Nanobody substitutions at the YokK interface

A tryptophan stands out in the acidic tail of the SPBc2 prophage-derived protein YokK, from Bacillaceae. Together with nearby hydrophobic side chains and several glutamates, it forms the target site for a 116-residue nanobody. Every structure and binding outcome described here is a computational prediction, not a measurement.

Target sequence: MGNNYINQIENKLNTLNIKKQEVFSLNSRENQIKKIETMYDIFIPKDYKEFLLNYDETFFENEVTYKPIETSPWTSKEGTQVFEGLYGLAGENNLFDQIEGYLNRMPNCMIPIGESPGGNLICLGVKESIISKVYFWNHENEREAKIMVGIEDASDEINSYWDNIHLVSKTFLGFLSGLELINETENIDVDDVELWLDDELLDD

Starting nanobody: QLQLVESGGGLVQAGGSMRLSCAASGSLRNFLFGWHRQAPGKQRELVAAIIVELTFYDDSVKGRFTISRDNTKNTVYLQMNSLKVEDTAVYYCARGSLRSRGILYWGQGTQVTVSS

The predicted pose of the binder on its target:
């Protein structure tokens, strides 16, 4: 339902201090989306399409987190991961340039739609059985990184390489609905800052 | 993706002063930044942290070191005064999270050597 998607998206993004952009050429955005779909032989789900039609690049001023369905090495003890933001159709981090830059670095059934810290990505399923599903793409364990250090055979198919891919949400709207804004300045405990170094990943 | 580049390290005599800079590739926004250091043969340790206007220091540097930020230059600073030989280390800038995963981004490091 188109009205249901845009209203839910707008309500959620307002709680994250993201405002709908006032001046859009909907015809131009519709055409850009169709061009992407045709060029890469993909289908952009309706909920994500509503975001692309009404918002541009959305990177947050404060920490925002999500709780992925599947954990990864980036998941905190509380089950959360940090989200940096979403690409839009325009700007320096536009969706088209990001898809181009990650060609053959992930299965062709998904596209990068946003960022998580550490060089990591939030990706969206755009073909067949994974349409609408949202994934975390772990940069440190990508196929190309393993090839560079001699772990992965160059003959392995990128489309079957899922070792660094973790399910986050069943839909784009579900992913957005689960985002939480963290106001760290209101609840800062000095002991929490000192425990910052107790992260299990600080081993040499 | 955020990049952090440290500068300002070098050789300094004990009792001297030095300022380190951490240039971020984008806006600092309301995120947590810190300076860490790793002395030869030791574990990397937090030296100082800043979130917005709040600052925190390891006991070994309180009163001698000052962390600050300049939002217009996207730069985090560590002013180091009354330097001791024990302050000799590679100093790393970092962006982290108190409530998610600890360190999210590291810089490449800058060497600080304090001679007697």
């Amino acid at each position: 339902m188109g009205n249901n998607y845009i209203n839910q998206i707008e309500n959620k993004l307002n709680t994250l201090n993201i405002k709908k952009q006032e001046v859009f050429s909907l015809n131009s955005r519709e055409n850009q989306i169709k061009k992407i779909e045709t060029m890469y032989d993909i289908f952009i789900p309706k909920d994500y399409k509503e975001f692309l039609l009404n918002y541009d690049e959305t990177f947050f001023e404060n920490e925002v987190t999500y709780k992925p369905i599947e954990t990864s090495p980036w998941t905190s003890k509380e089950g959360t991961q940090v989200f940096e933001g979403l690409y839009g159709l325009a700007g320096e981090n536009n969706l088209f340039d990001q898809i181009e830059g990650y060609l053959n670095r992930m299965p062709n059934c998904m596209i990068p739609i946003g960022e998580s810290p550490g060089g990591n990505l939030i990706c969206l399923g755009v073909k067949e059985s994974i349409i609408s599903k949202v994934y975390f793409w772990n940069h440190e364990n990508e196929r190309e990184a393993k090839i560079m250090v001699g772990i992965e055979d160059a003959s392995d198919e990128i489309n079957s390489y899922w070792d660094n891919i973790h399910l986050v949400s069943k839909t784009f709207l579900g992913f957005l609905s689960g985002l939480e804004l963290i106001n760290e300045t209101e609840n800062i405990d000095v002991d929490d800052v000192e425990l910052w170094l107790d992260d299990e990943l600080l081993d040499d | 993706q955020l990049q952090l580049v440290e500068s300002g390290g070098g050789l300094v005599q004990a009792g001297g002063s030095m300022r380190l800079s951490c240039a971020a590739s984008g806006s600092l926004r309301n995120f947590l930044f810190g300076w860490h250091r790793q002395a030869p043969g030791k574990q990397r340790e937090l030296v100082a942290a800043i979130i917005v206007e709040l600052t925190f220091y390891d006991d070994s540097v309180k009163g001698r070191f000052t962390i600050s930020r300049d939002n217009t230059k996207n730069t985090v600073y560590l002013q180091m005064n009354s330097l001791k030989v024990e302050d000799t280390a590679v100093y790393y800038c970092a962006r982290g999270s108190l409530r998610s995963r600890g360190i999210l981004y590291w810089g490449q490091g800058t060497q600080v050597t304090v001679s007697s």

Numbering is sequential along each chain, without an antibody scheme. Substitutions are always in the binder, and each mutant is compared with the parent sequence, the best design so far.

In CDR1, N30 hydrogen-bonds to target N62 and the E61 backbone, while I103 in CDR3 rests on the tail tryptophan, W196. Is N30R + I103R a poorer binder than the parent sequence? Yes, it is predicted to be far poorer, and it is dropped. No reliable pose emerges, so contacts cannot show which substitution is responsible.

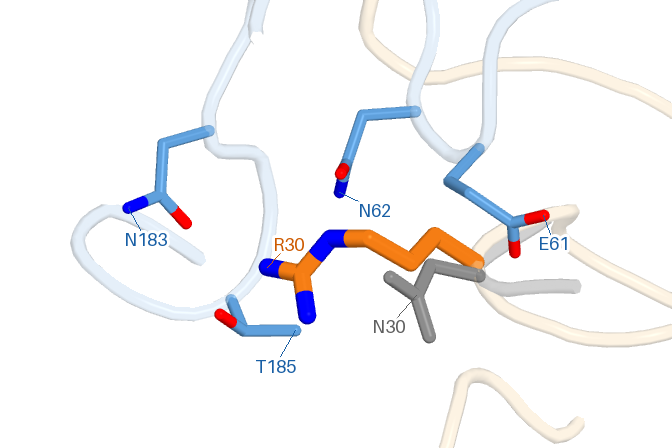
N30R laid onto the parent's pose, with the old side chain gray, the new one orange and target E61, N62 and T185 blue. Each close-up shows one of several predicted models, with close polar atoms joined by dashes; the text follows the consensus of the predictions, so the two can differ.

L54 in CDR2 lies against target I188. Does the L54N mutant bind more tightly? No, it is expected to bind about as tightly, so the parent sequence stays. Asparagine only grazes target T185, suggesting that the leucine contact contributes little.

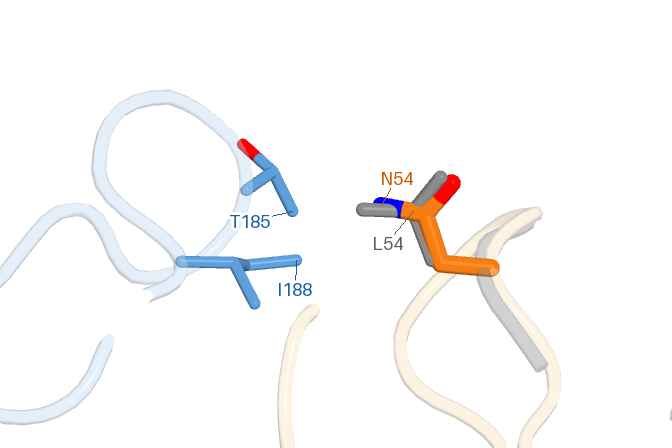
L54N beside target T185 and I188.

Is I103R alone, replacing the isoleucine on target W196, likely to hurt the interaction? Yes, predicted binding suffers greatly, and the mutant is rejected. It has no dependable pose, perhaps because a long, charged side chain fits poorly where a compact hydrophobic one meets the ring.

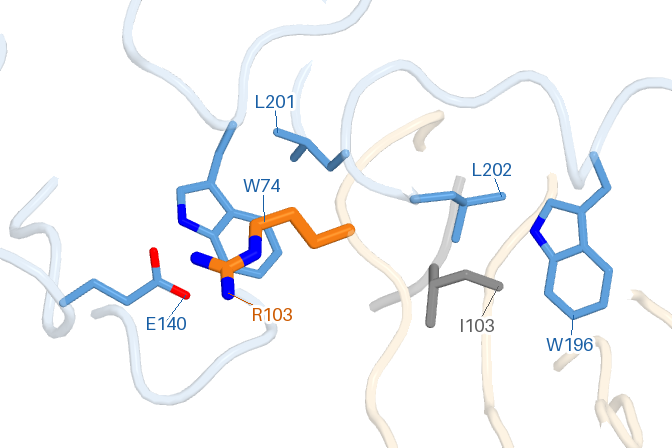
I103R laid onto the parent's pose, with target W74, E140 and W196.

R29 in CDR1 hydrogen-bonds to the target's F60 backbone and leans on E61. Would swapping the parent sequence for R29G improve the design? Yes, it is a predicted improvement and becomes the parent sequence. Glycine hardly reaches E61, but binder S27 and Q1 gain hydrogen bonds to target E61 and E115, respectively. Losing the side chain may let the loop settle more comfortably.

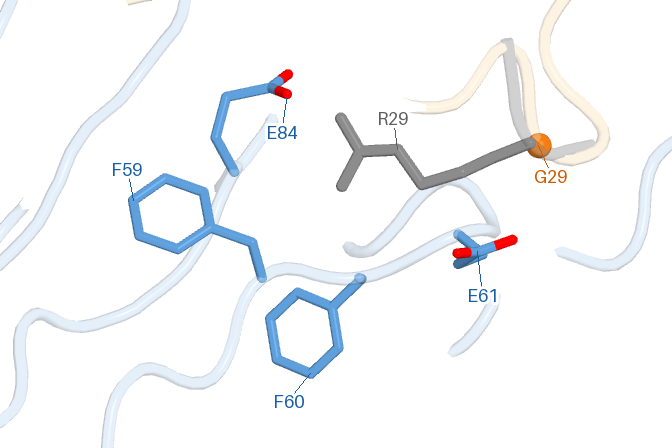
R29G near target F60 and E61.

L54 now only brushes target I188, while R101 in CDR3 meets target W196 and forms a salt bridge with D199. Does L54N + R101H make a better binder? Yes, in the prediction it does, and both substitutions carry forward. N54 sits against I188, and H101 nestles against target S76 and V82 while hydrogen-bonding to T80. Since L54N was neutral earlier, the compact, polar histidine ring is the likelier cause, though it is untested alone.

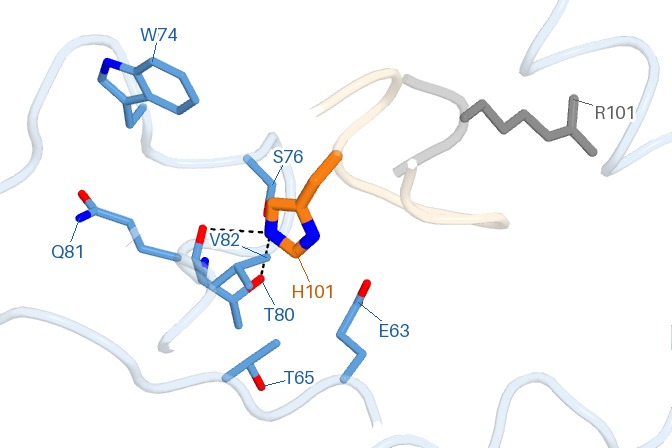
R101H, with the old binder laid onto the new pose near target S76, T80 and V82.

With H101 at target T80 and I103 on target W196, what does H101R + I103R do to affinity? It lowers predicted affinity, and neither is kept. R101 moves to target L202, while R103 reaches target W74 and forms salt bridges with E140 and D199. These charge pairs apparently fail to repay the contacts given up.

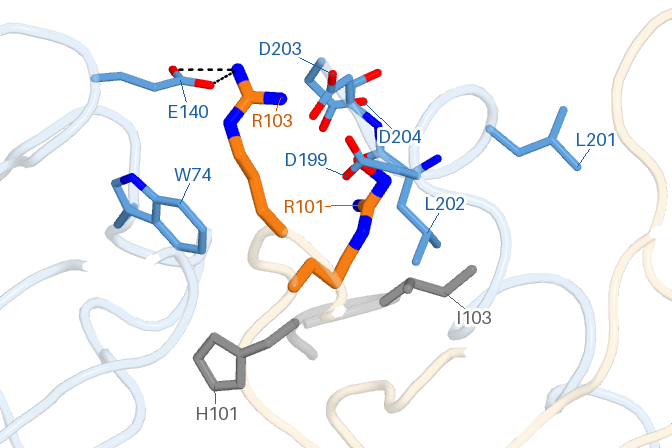
H101R + I103R with target W74, E140, D199 and L202.

Y57 in CDR2 has no lasting target contact, and I103 still rests on target W196. Is Y57M + I103V a poorer binder? No, it is predicted to be better, and it becomes the parent sequence. M57 also lacks a steady partner and V103 only skims W196, so neither directly explains the gain. Elsewhere, binder N30, F31 and L98 pick up target T185, E63 and I182, respectively, which may reflect a small shift in seating.

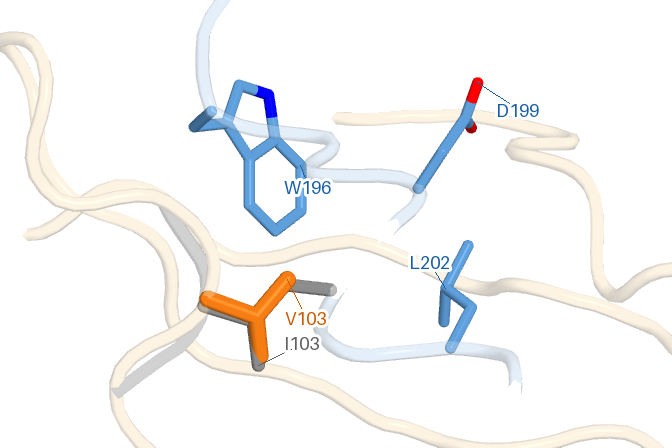
I103V near target W196, D199 and L202.

In CDR1, G29 grazes target E61 and L32 presses on target W196. Does G29D + L32H bind more tightly? No, it is expected to bind far less tightly and is discarded. No trustworthy pose results. Aspartate may repel E61, and histidine may suit the tryptophan less well than leucine, but the effects cannot be separated.

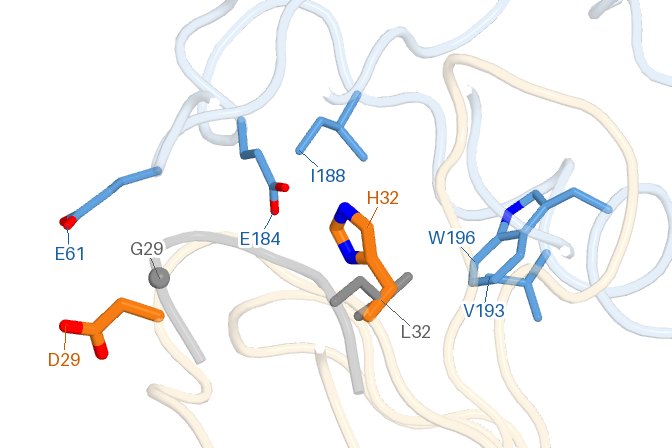
G29D + L32H with target E61, V193 and W196.

F56 in CDR2 touches target V190, and L104 in CDR3 fits against target V82 and P117. Is F56L + L104Y likely to hurt the interaction? Yes, the model indicates that it does, so the parent sequence stands. L56 adds target I188 and V193, and Y104 adds target W74, yet binder Q1 and S100 lose hydrogen bonds. Extra local contact may come at the expense of the wider fit.

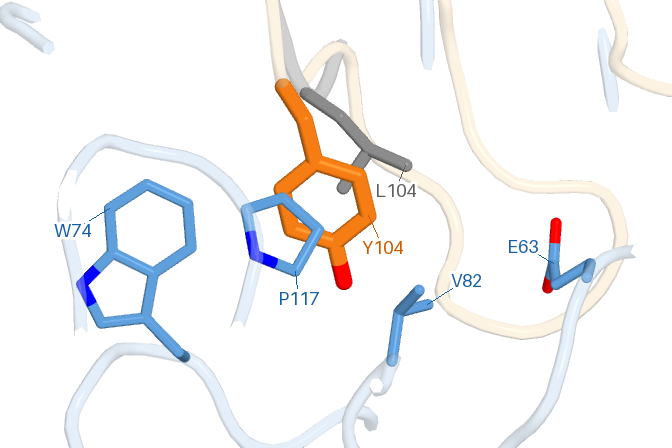
L104Y among target W74, V82 and P117.

In CDR3, L98 rests on target I182 and bonds through its backbone to E63, while Y105 hydrogen-bonds to target E84 and covers P117. Would switching to L98M + Y105M improve the design? No, it is a large predicted setback and is dropped. M98 spreads onto target E184 and W196, but M105 loses E84 and scarcely reaches P117. The missing tyrosine ring and hydroxyl are plausible causes, though not isolated here.

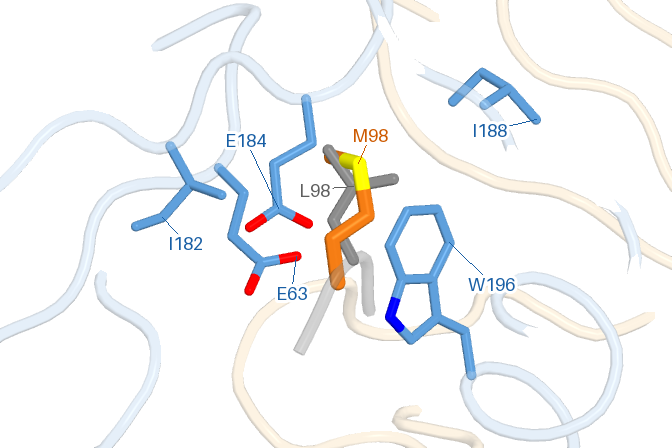
L98M with target E63, I182, E184 and W196.

N54 lightly touches target T185, E186 and I188, and L98 holds its place at target I182 and E63. Does N54P + L98T make a better binder? No, a worse one is predicted, and the parent sequence remains. P54 has no steady contact, and T98 trades both partners for target E184. Threonine may be too short and polar for I182, or proline may constrain CDR2.

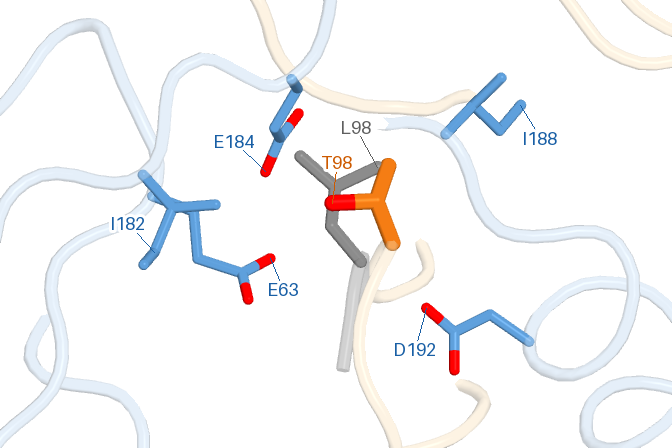
L98T beside target E63, I182 and E184.

G29 brushes target E61, while N30 hydrogen-bonds to target E61 and N62 and touches T185. What does G29Y + N30D do to affinity? It sharply lowers computed affinity, and neither is retained. Y29 lies against E61, and D30 keeps the hydrogen bonds but loses T185. Bulk at position 29, or negative charge on this acidic surface, could be responsible.

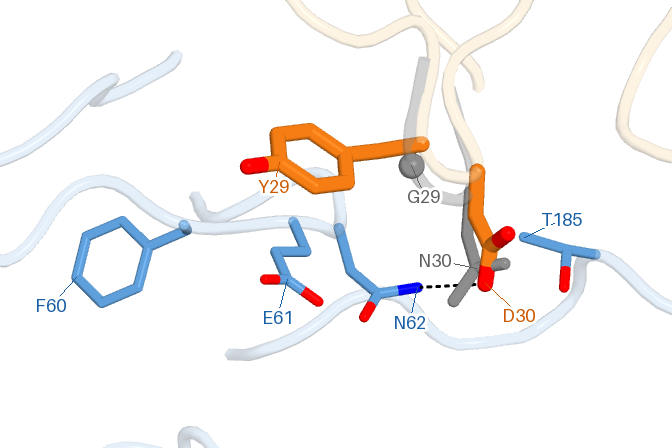
G29Y + N30D with target E61, N62 and T185.

G96 in CDR3 skims target E63 and W196, and L104 sits on target V82 and P117. Is G96S + L104Q a poorer binder? Yes, it is modelled as poorer and set aside. S96 makes only faint contact with E63, while Q104 hydrogen-bonds to it and keeps P117 but loses V82. A polar amide may be a poor exchange for leucine on this hydrophobic patch.

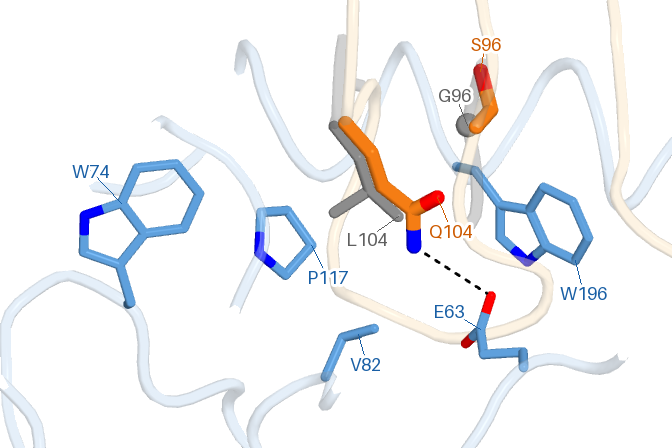
G96S + L104Q near target E63, V82 and P117.

F31 in CDR1 lies across target E61, N62 and E63. Does F31L bind more tightly? No, less tightly by prediction, so phenylalanine stays. Leucine touches the same residues, although binder N30 loses target T185. The contacts explain little, but a flat ring may cover this stretch better.

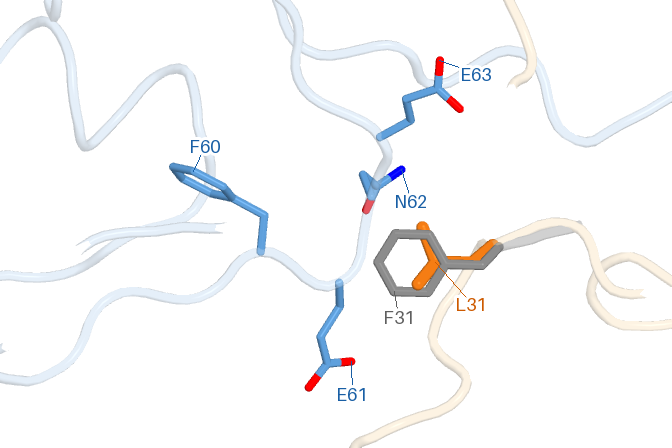
F31L against target E61, N62 and E63.

F31 spans that same target loop, and A49 in CDR2 just reaches target V193. Is F31W + A49V likely to hurt the interaction? Yes, severe harm is predicted, and the pair is rejected. W31 adds target V82 and a hydrogen bond to the F60 backbone, V49 grazes target V193 and L197, and binder N30 again loses T185. Either larger side chain might disturb the fit.

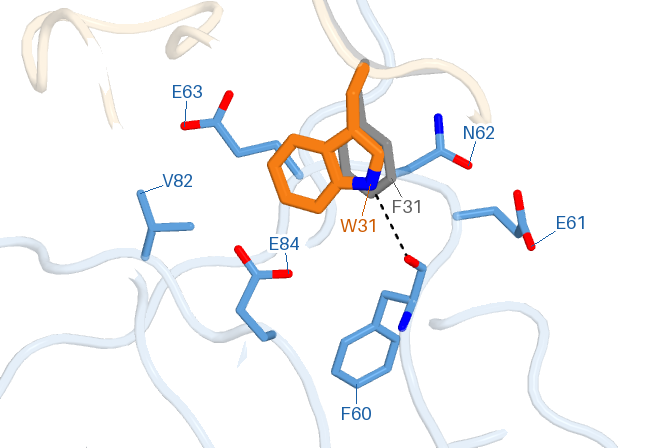
F31W with target F60, E61, N62, E63 and V82.

In CDR3, S97 hydrogen-bonds to target E63 and V103 brushes target W196. Would adopting S97G + V103R improve the design? No, it is a major computed setback, and the parent sequence holds. Glycine gives up the hydrogen bond, while R103 meets target W74 and pairs with E140. Binder S100 and H101 lose contacts too, so arginine or a more flexible backbone may be rearranging the loop.

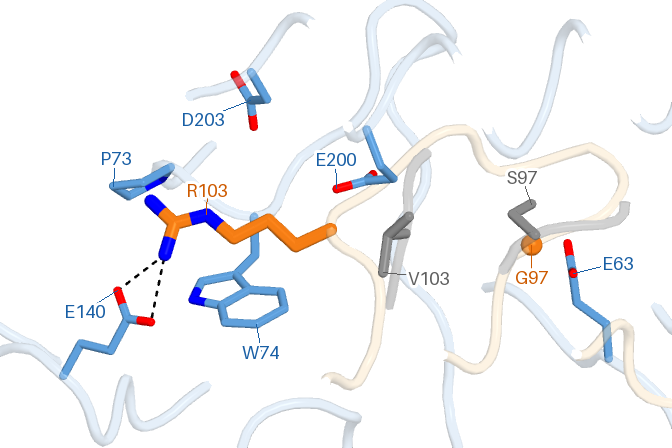
S97G + V103R, with the old binder laid onto the new pose near target E63, W74 and E140.

Does L104R, replacing the leucine on target V82 and P117, make a better binder? No, it is predicted to make a far worse one and is not kept. Arginine retains only P117, and binder S100 and H101 lose target E78 and S76, respectively. As with tyrosine and glutamine, the result suggests that this spot prefers a medium-sized, nonpolar side chain.

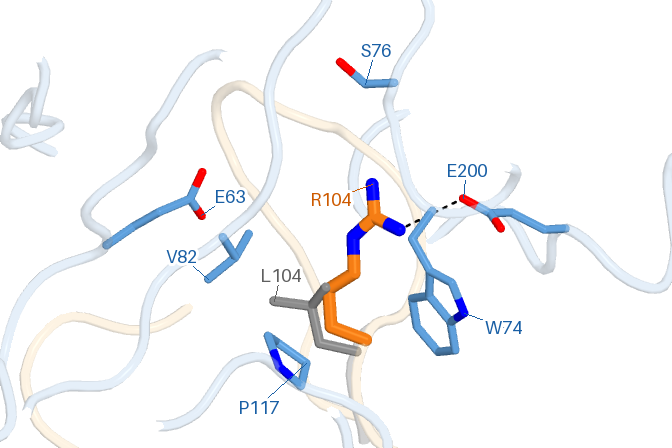
L104R beside target S76, V82 and P117.

The best design overall is R29G + L54N + Y57M + R101H + I103V. It is predicted to bind far better than the start, with a confidently modelled interface.

Its sequence: QLQLVESGGGLVQAGGSMRLSCAASGSLGNFLFGWHRQAPGKQRELVAAIIVENTFMDDSVKGRFTISRDNTKNTVYLQMNSLKVEDTAVYYCARGSLRSHGVLYWGQGTQVTVSS

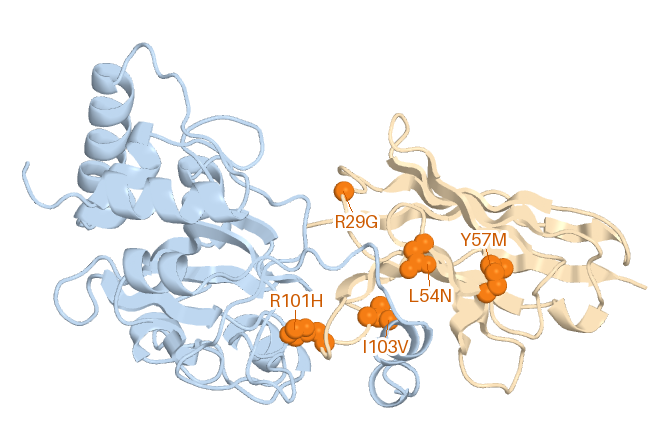
The final complex, with the target pale blue, the binder pale orange and side chains that differ from the start as orange spheres.

Against YokK, the predictions favor well-sized hydrophobic side chains among polar contacts. In CDR3, that means L104 on target V82 and P117, L98 on target I182, histidine at 101 hydrogen-bonding to target T80, and hydroxyls at 97 and 105 for target E63 and E84. CDR1 does best with glycine at 29, a neutral amide at 30 for target N62, phenylalanine at 31 across the same loop, and leucine at 32 on target W196. Several of these preferences rest on paired substitutions and remain tentative. Binder Q1 hydrogen-bonds to the target backbone, and binder R95 and R99 form salt bridges with target E84 and E184, though none is varied here.

Position 54 accepts leucine or asparagine, and 103 suits valine or isoleucine. The predictions argue against arginine at 29, 103 or 104, however inviting the acidic target looks, and less certainly against aspartate at 29 or 30 and larger rings at 31 or 104. They favor preserving the fit of the whole interface over adding contacts at any one position.